# Reading an antibody interface with the toxin 3FTx-Lio1

The surface this antibody covers centres on a short strand and its flanking loops, where exposed backbone lies between acidic and aromatic side chains. It belongs to probable weak neurotoxin 3FTx-Lio1 from Erythrolamprus poecilogyrus.

Target sequence: LNCRKCDETVCQLYWTCTEAETLCYILKNKTDTMGLQAIQGCAETCPVPEPDQEVKCCKTDYCNSYF

The binder is an Fv, made of paired heavy-chain and light-chain variable domains.

Starting design: VH: EVQLVESGGGLVQPGGSLRLSCAASGFTFSKFYMNWVRQAPGKGLEWVGEIKVKEHSYTTHYAESVKGRFTISRDDSKNSLYLQMNSLKTEDTAVYYCARNPEMFPRPGGEDTGTDPWGQGTTVTVSS VL: DIVMTQTPLSLSVTPGQPASISCKSSQSLEVDSGAIFLNWVLQKPGQSPQRLIYEGSIRFSGVPDRFSGSGSGTDFTLKISRVEAEDVGVYYCMQSLEDPTFGQGTKLEIK

The predicted pose of the binder on its target:
Amino acid sequence: LNCRKCDETVCQLYWTCTEAETLCYILKNKTDTMGLQAIQGCAETCPVPEPDQEVKCCKTDYCNSYF
Amino acid sequence: EVQLVESGGGLVQPGGSLRLSCAASGFTFSKFYMNWVRQAPGKGLEWVGEIKVKEHSYTTHYAESVKGRFTISRDDSKNSLYLQMNSLKTEDTAVYYCARNPEMFPRPGGEDTGTDPWGQGTTVTVSS
Amino acid sequence: DIVMTQTPLSLSVTPGQPASISCKSSQSLEVDSGAIFLNWVLQKPGQSPQRLIYEGSIRFSGVPDRFSGSGSGTDFTLKISRVEAEDVGVYYCMQSLEDPTFGQGTKLEIK
Repeated sequence: LNCRKCDETVCQLYWTCTEAETLCYILKNKTDTMGLQAIQGCAETCPVPEPDQEVKCCKTDYCNSYF
Repeated sequence: EVQLVESGGGLVQPGGSLRLSCAASGFTFSKFYMNWVRQAPGKGLEWVGEIKVKEHSYTTHYAESVKGRFTISRDDSKNSLYLQMNSLKTEDTAVYYCARNPEMFPRPGGEDTGTDPWGQGTTVTVSS
Repeated sequence: DIVMTQTPLSLSVTPGQPASISCKSSQSLEVDSGAIFLNWVLQKPGQSPQRLIYEGSIRFSGVPDRFSGSGSGTDFTLKISRVEAEDVGVYYCMQSLEDPTFGQGTKLEIK
């Protein structure tokens, strides 16, 4: 599985997940309407968002590029 | 400021060996896949190979034209990328650049926002 | 390998006039999520390559807004709205969906 990986400072469009990581995710604050500060990556389980956050999880290559 | 500086180029005979280095600064080198790209005299750009990061056990992959002859390595503690070139051929004559993986983009407001660092290149000449 | 085909291979432009460069890929560079793995690279005379555009249309910092990228699927275009003398060089399209491959380049000259 390949996902977009973004932390607070750097985005990597192409990131190979480990075998245990079966999901891509994108997590953002609800106030970040364009997703410019979204956190994205691979996961074993879908991250649980805080009340002020939104999350999308998906299972196909690069599916987390956009909300 | 973000910099990549290649070194180690020179004149070598066919069948010889040469090791190139790339010194990185101004960004978190260990987070980035790194590439070698070359340009033969008067020709276009050709990707040579890529090395991944520690999370992927530093796996490498190569263009068919160099597979089995070239080896990419890195030392994250020294912010350095290397290209070991063996069994050199005249067609390996080129300027060699190091660059970050092209799928890796700066985040707006981040550490190296909006930059695309390439080194200045180092020249390898394979000639009798 | 994904083959990248550029047209034209050479372009001579009067300063202040627009320029347009086409790039076609042998397979789609747009995946189901809408992500686009197409880049535009400029190499000015005597300089290292530099990317101008990633994701088909997004400019790197410091790239003037007279440069614009567009397209989807297999067909992509770089436009320069008003060519300046500093824009001379060779322009490459590059795919990054797989092991990167480059177009043959388009040499831009001022006449």

Numbering is sequential along each chain, without an antibody numbering scheme. Every structure, and every verdict on whether binding rises, falls or holds, is computed rather than measured.

## Round 1: heavy-chain R107N and G110L

Q: What happens when CDR-H3 takes both R107N and G110L?

A: The pair ranks about level with the starting design, which remains the current lead. Heavy-chain R107 lies along target E8 through C11 and Q37, pairs backbones with T9, and hydrogen-bonds to the backbone of D7, L36 and A38. Heavy-chain G110 only grazes target T9. Neither replacement can be placed reliably, so the tie goes unexplained.

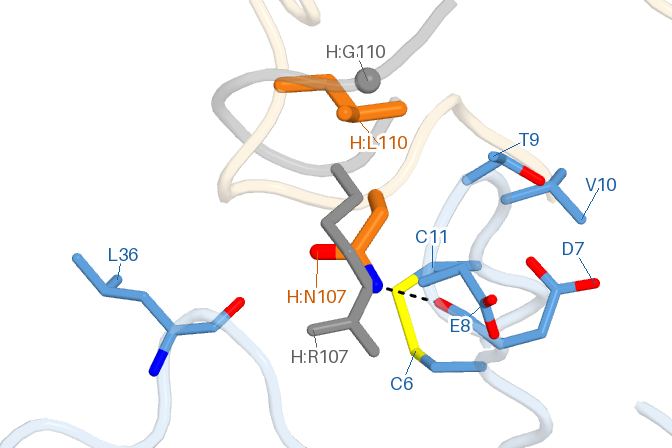
Heavy-chain R107N and G110L near target C6 through C11 and L36, with old side chains gray, new ones orange and target residues blue. Here and below, any dashes link polar atoms that lie close in one sampled model; the text counts only contacts that most of the models share.

## Round 2: heavy-chain E103Q

Q: Does removing a CDR-H3 charge with E103Q matter?

A: It is expected to help slightly. Both residues pair backbones with target L13 and rest against L13 and Y14, but glutamine adds a hydrogen bond to the Y14 backbone. Its amide can donate where glutamate cannot, which may explain the small gain. E103Q enters the current lead.

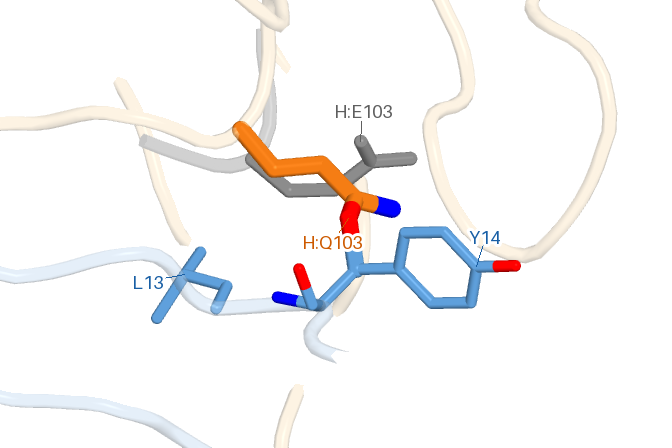
Heavy-chain E103Q beside target L13 and Y14.

## Round 3: heavy-chain R107V and light-chain E55W

Q: How about R107V in CDR-H3 together with E55W in CDR-L2?

A: This design ranks far lower and is set aside. Valine cannot make arginine's side-chain hydrogen bonds, and tryptophan cannot keep the salt bridge from light-chain E55 to target R4. That glutamate also hydrogen-bonds to target Y66 and touches L13. Either loss could matter, but the new residues have no dependable modelled position.

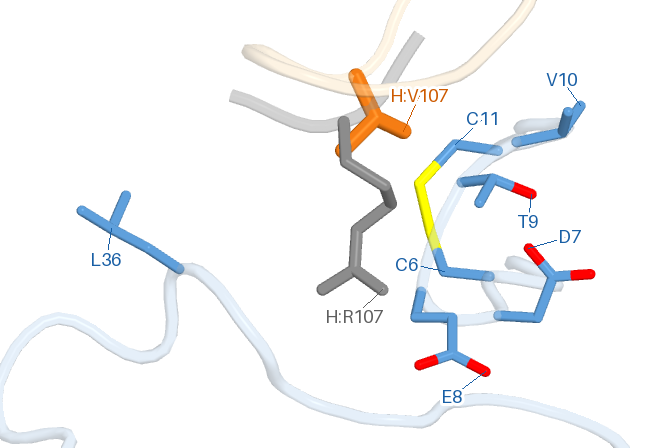
Heavy-chain R107V near target C6 through C11 and L36.

## Round 4: heavy-chain K31H and H56N

Q: What do K31H in CDR-H1 and H56N in CDR-H2 do together?

A: They are predicted to stabilize the complex, and both join the current lead. Heavy-chain K31 only brushes target D7, Q12 and W15 in the preceding model, whereas histidine makes a backbone hydrogen bond to Q12. Heavy-chain N56 keeps the bond to the target T16 backbone while giving up histidine's packing against W15 and T16. Heavy-chain N101 also gains a bond to target Q12. Better polar pairing may be responsible, though neither mutation can take the credit alone.

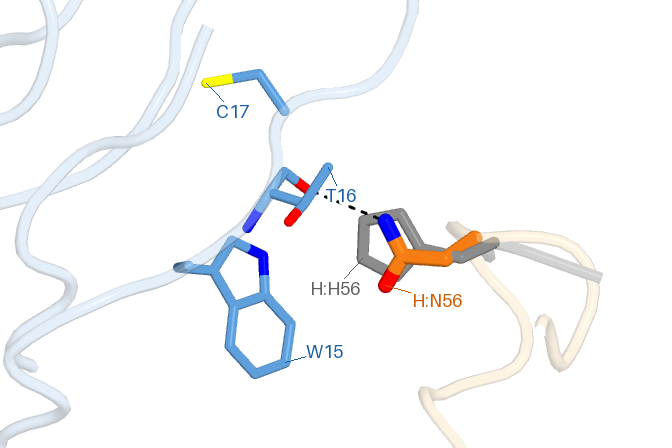
Heavy-chain H56N beside target W15, T16 and C17.

## Round 5: heavy-chain F105R and light-chain S33G

Q: Where do F105R in CDR-H3 and S33G in CDR-L1 leave us?

A: Predicted binding hardly moves, so the current lead stands. Heavy-chain R105 retains backbone pairing with target C11 and contact with L13, but loses the packing against C11. Light-chain G33 gives up serine's bond to the target Y62 backbone. New contacts, including those of heavy-chain R107 with target Q37 and A38, may offset the losses.

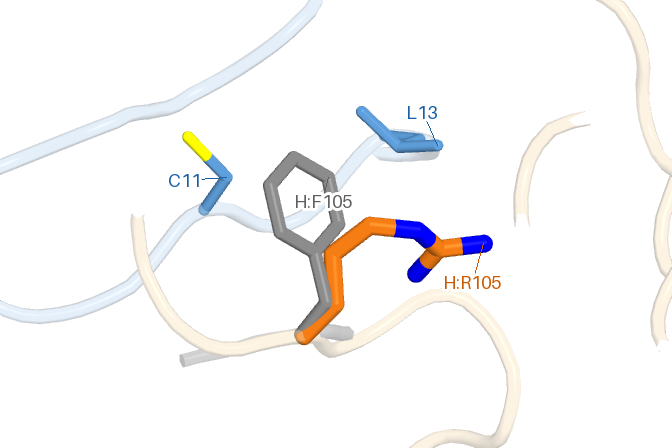
Heavy-chain F105R with target C11 and L13.

## Round 6: heavy-chain R107F

Q: What if R107F alone puts an aromatic ring into CDR-H3?

A: It is expected to hurt, and arginine stays. Phenylalanine lies against target C6 through V10, Q37 and I39 and preserves backbone pairing with T9. However, the hydrogen bonds to target D7, L36 and A38 disappear. A rigid ring may suit this backbone-lined site less well than a flexible side chain.

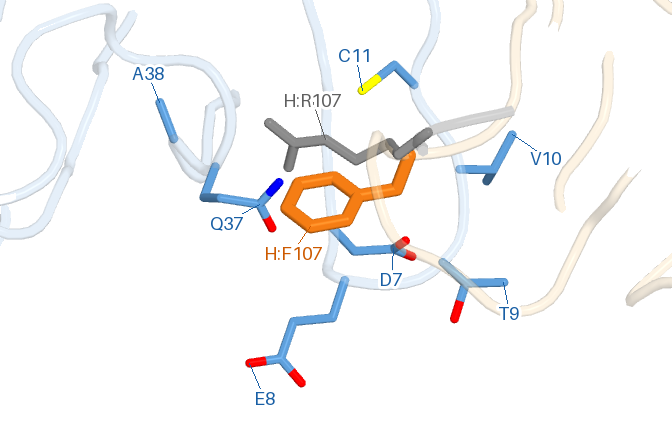
Heavy-chain R107F among target D7 through C11, Q37 and A38.

## Round 7: light-chain F60Y

Q: What comes of adding a hydroxyl to CDR-L2 through F60Y?

A: The design ranks higher and becomes the current lead. Neither ring has a lasting contact with the target. Elsewhere, heavy-chain N101 gains a hydrogen bond to the target Y14 backbone, so the effect may be indirect, but local contacts do not explain it.

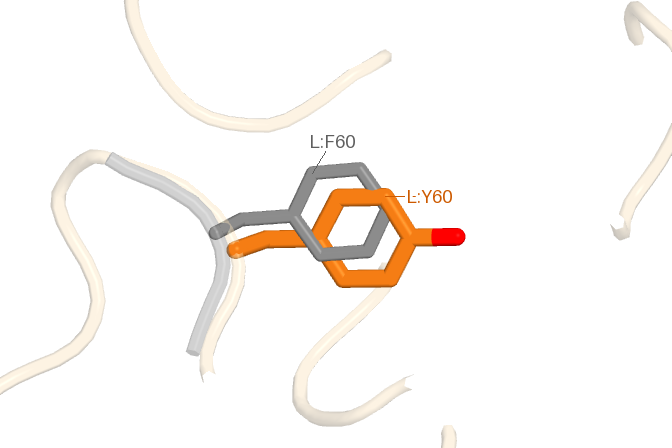
Light-chain F60Y, with no target residue close enough to draw.

## Round 8: heavy-chain N56D

Q: How does swapping an amide for an acid, N56D in CDR-H2, turn out?

A: It is predicted to destabilize the complex, so asparagine is retained. Aspartate touches target T16 but no longer bonds to its backbone, and heavy-chain K52 loses its bond to target Y14. Histidine and asparagine can both donate a hydrogen bond, which suggests that this position wants a donor.

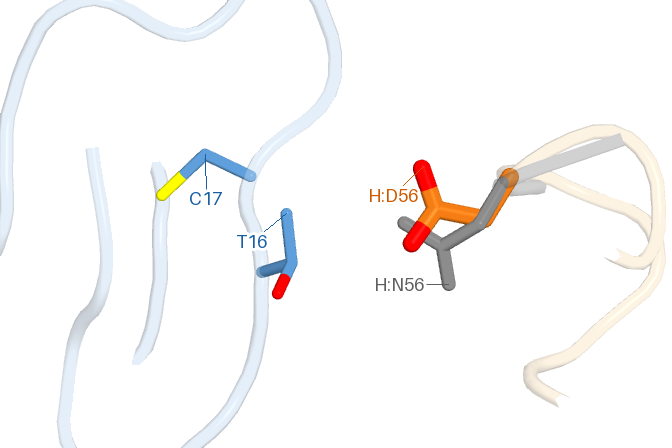
Heavy-chain N56D next to target T16 and C17.

## Round 9: heavy-chain M104Y

Q: What would you expect from M104Y in CDR-H3?

A: It ranks slightly lower and is dropped. Tyrosine keeps methionine's contact with target Q12 and also reaches V10, while heavy-chain N101 loses its bond to the target Y14 backbone. The bulkier ring may nudge the loop at a cost that outweighs the added packing.

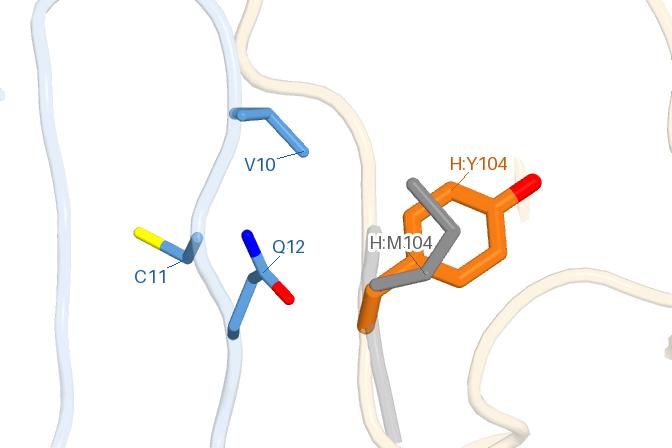
Heavy-chain M104Y beside target V10, C11 and Q12.

## Round 10: heavy-chain H31L and Q103V

Q: Suppose H31L in CDR-H1 and Q103V in CDR-H3 make both sites nonpolar?

A: Together they are expected to hurt badly, and neither is kept. Their backbone bonds to target Q12 and L13 survive, and valine adds contact with Y14. The losses appear nearby: heavy-chain F32 and M104 come away from target Q12, and heavy-chain N101 loses its bond to target Y14. The loops may sit differently, but the blame cannot be divided.

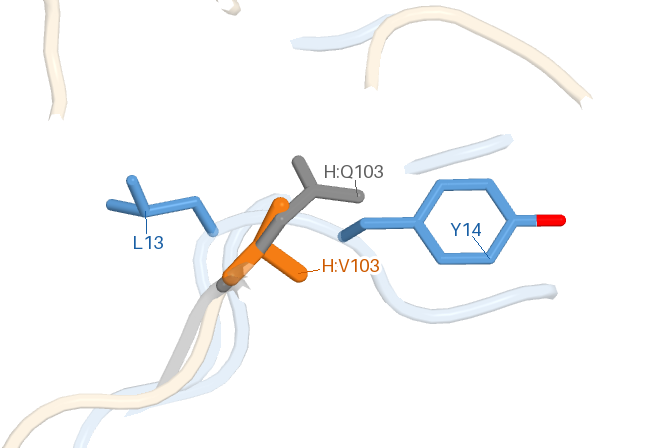
Heavy-chain Q103V with target L13 and Y14.

## Round 11: heavy-chain M104I and R107M

Q: How does CDR-H3 respond to M104I plus R107M?

A: The pair is predicted to leave stability about the same, and the current lead is unchanged. Isoleucine takes over the contact with target Q12. Heavy-chain M107 loses arginine's side-chain hydrogen bonds, yet keeps backbone pairing with target T9 and lies along C6, E8 through C11 and Q37. Flexible packing and new bonds from heavy-chain Q103 and P108 may compensate, although M104I could also contribute.

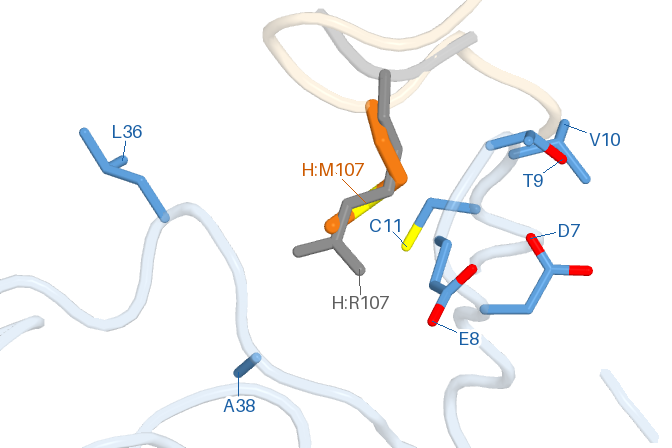
Heavy-chain R107M among target D7 through C11, L36 and A38.

## Round 12: heavy-chain D112M

Q: What follows when D112M replaces an acid in CDR-H3?

A: A slight destabilization is predicted, so aspartate remains. Methionine settles against target V10, which aspartate only skims. Meanwhile, light-chain V31 and E55 lose contact with target Y62 and L13 respectively, perhaps cancelling the local gain.

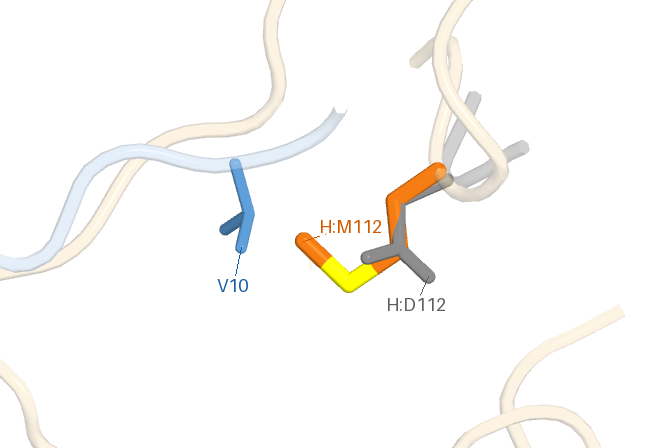
Heavy-chain D112M near target V10.

## Round 13: heavy-chain Q103E

Q: What if Q103E restores the original CDR-H3 glutamate?

A: It ranks about the same, and the current lead keeps glutamine. Backbone pairing and packing with target L13 persist, and glutamate adds contact with Y14. Glutamine's earlier bond to the target Y14 backbone is absent from the current lead, so its small advantage may depend on context.

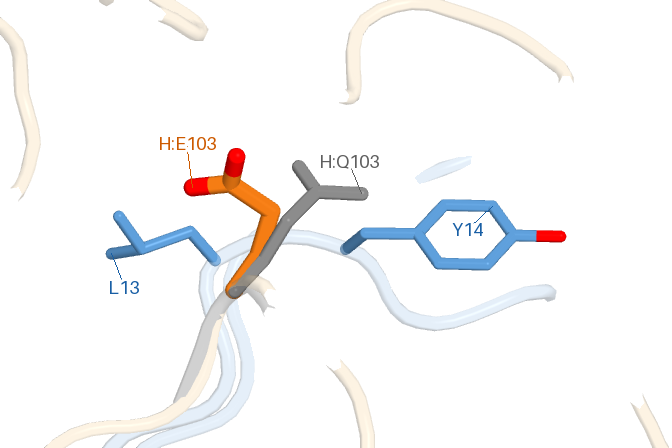
Heavy-chain Q103E alongside target L13 and Y14.

## Round 14: heavy-chain E55K and D112I

Q: How does a charge reversal in CDR-H2, E55K, fare with D112I in CDR-H3?

A: The combination is expected neither to help nor to hurt, and is not adopted. Heavy-chain E55 scarcely reaches target T18, whereas lysine rests against it and forms a salt bridge with target E21. Isoleucine loses aspartate's faint contact with target V10. The bridge may barely repay the cost of shedding water, or the mutations may offset each other.

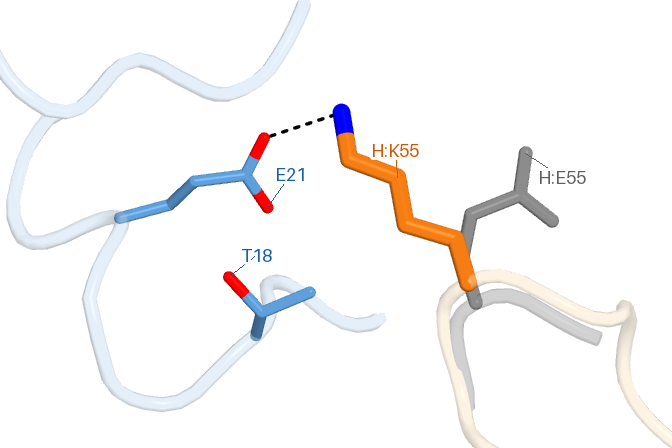
Heavy-chain E55K with target T18 and E21.

## What this target wants from a binder

The overall best design carries heavy-chain K31H, H56N and E103Q with light-chain F60Y. It ranks far higher than the start, and its interface is modelled with moderate confidence.

Final design: VH: EVQLVESGGGLVQPGGSLRLSCAASGFTFSHFYMNWVRQAPGKGLEWVGEIKVKENSYTTHYAESVKGRFTISRDDSKNSLYLQMNSLKTEDTAVYYCARNPQMFPRPGGEDTGTDPWGQGTTVTVSS VL: DIVMTQTPLSLSVTPGQPASISCKSSQSLEVDSGAIFLNWVLQKPGQSPQRLIYEGSIRYSGVPDRFSGSGSGTDFTLKISRVEAEDVGVYYCMQSLEDPTFGQGTKLEIK

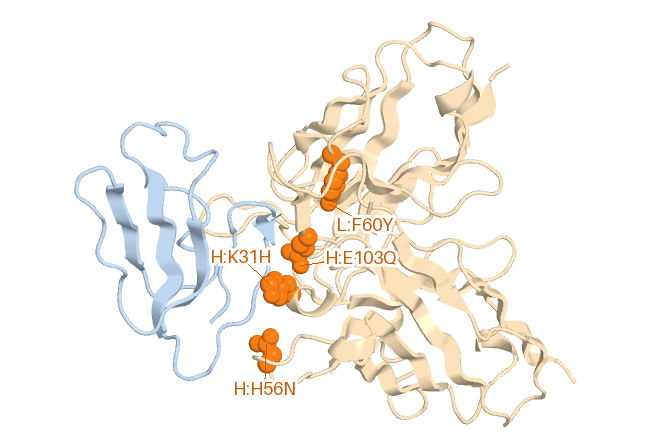
The whole final complex, with the target pale blue, the binder pale orange and side chains that differ from the start as orange spheres.

The predictions favor a CDR-H3 that follows the target's exposed backbone, with heavy-chain positions 103, 105 and 107 pairing with target L13, C11 and T9. Glutamine or glutamate suits heavy-chain 103. Arginine suits heavy-chain 107, although methionine and, less certainly, asparagine are tolerated in paired mutations.

Around this core, the models prefer a hydrogen-bond donor at heavy-chain 56 for target T16, with asparagine there and histidine at heavy-chain 31 favored as a pair. Heavy-chain F32 and M104 cover target Q12, while heavy-chain Y33, K52, V53 and N101 engage target Y14 through T16. Light-chain V31, S33 and F37 meet target Y62, acidic light-chain E55 answers target R4, and tyrosine is preferred at light-chain 60 despite having no steady contact.

The predictions argue against phenylalanine at heavy-chain 107 and aspartate at 56, and mildly against tyrosine at 104 and methionine at 112. They argue most strongly against heavy-chain H31L with Q103V, and heavy-chain R107V with light-chain E55W. Extra nonpolar contact appears to be a poor trade when it disturbs the contacts already in place.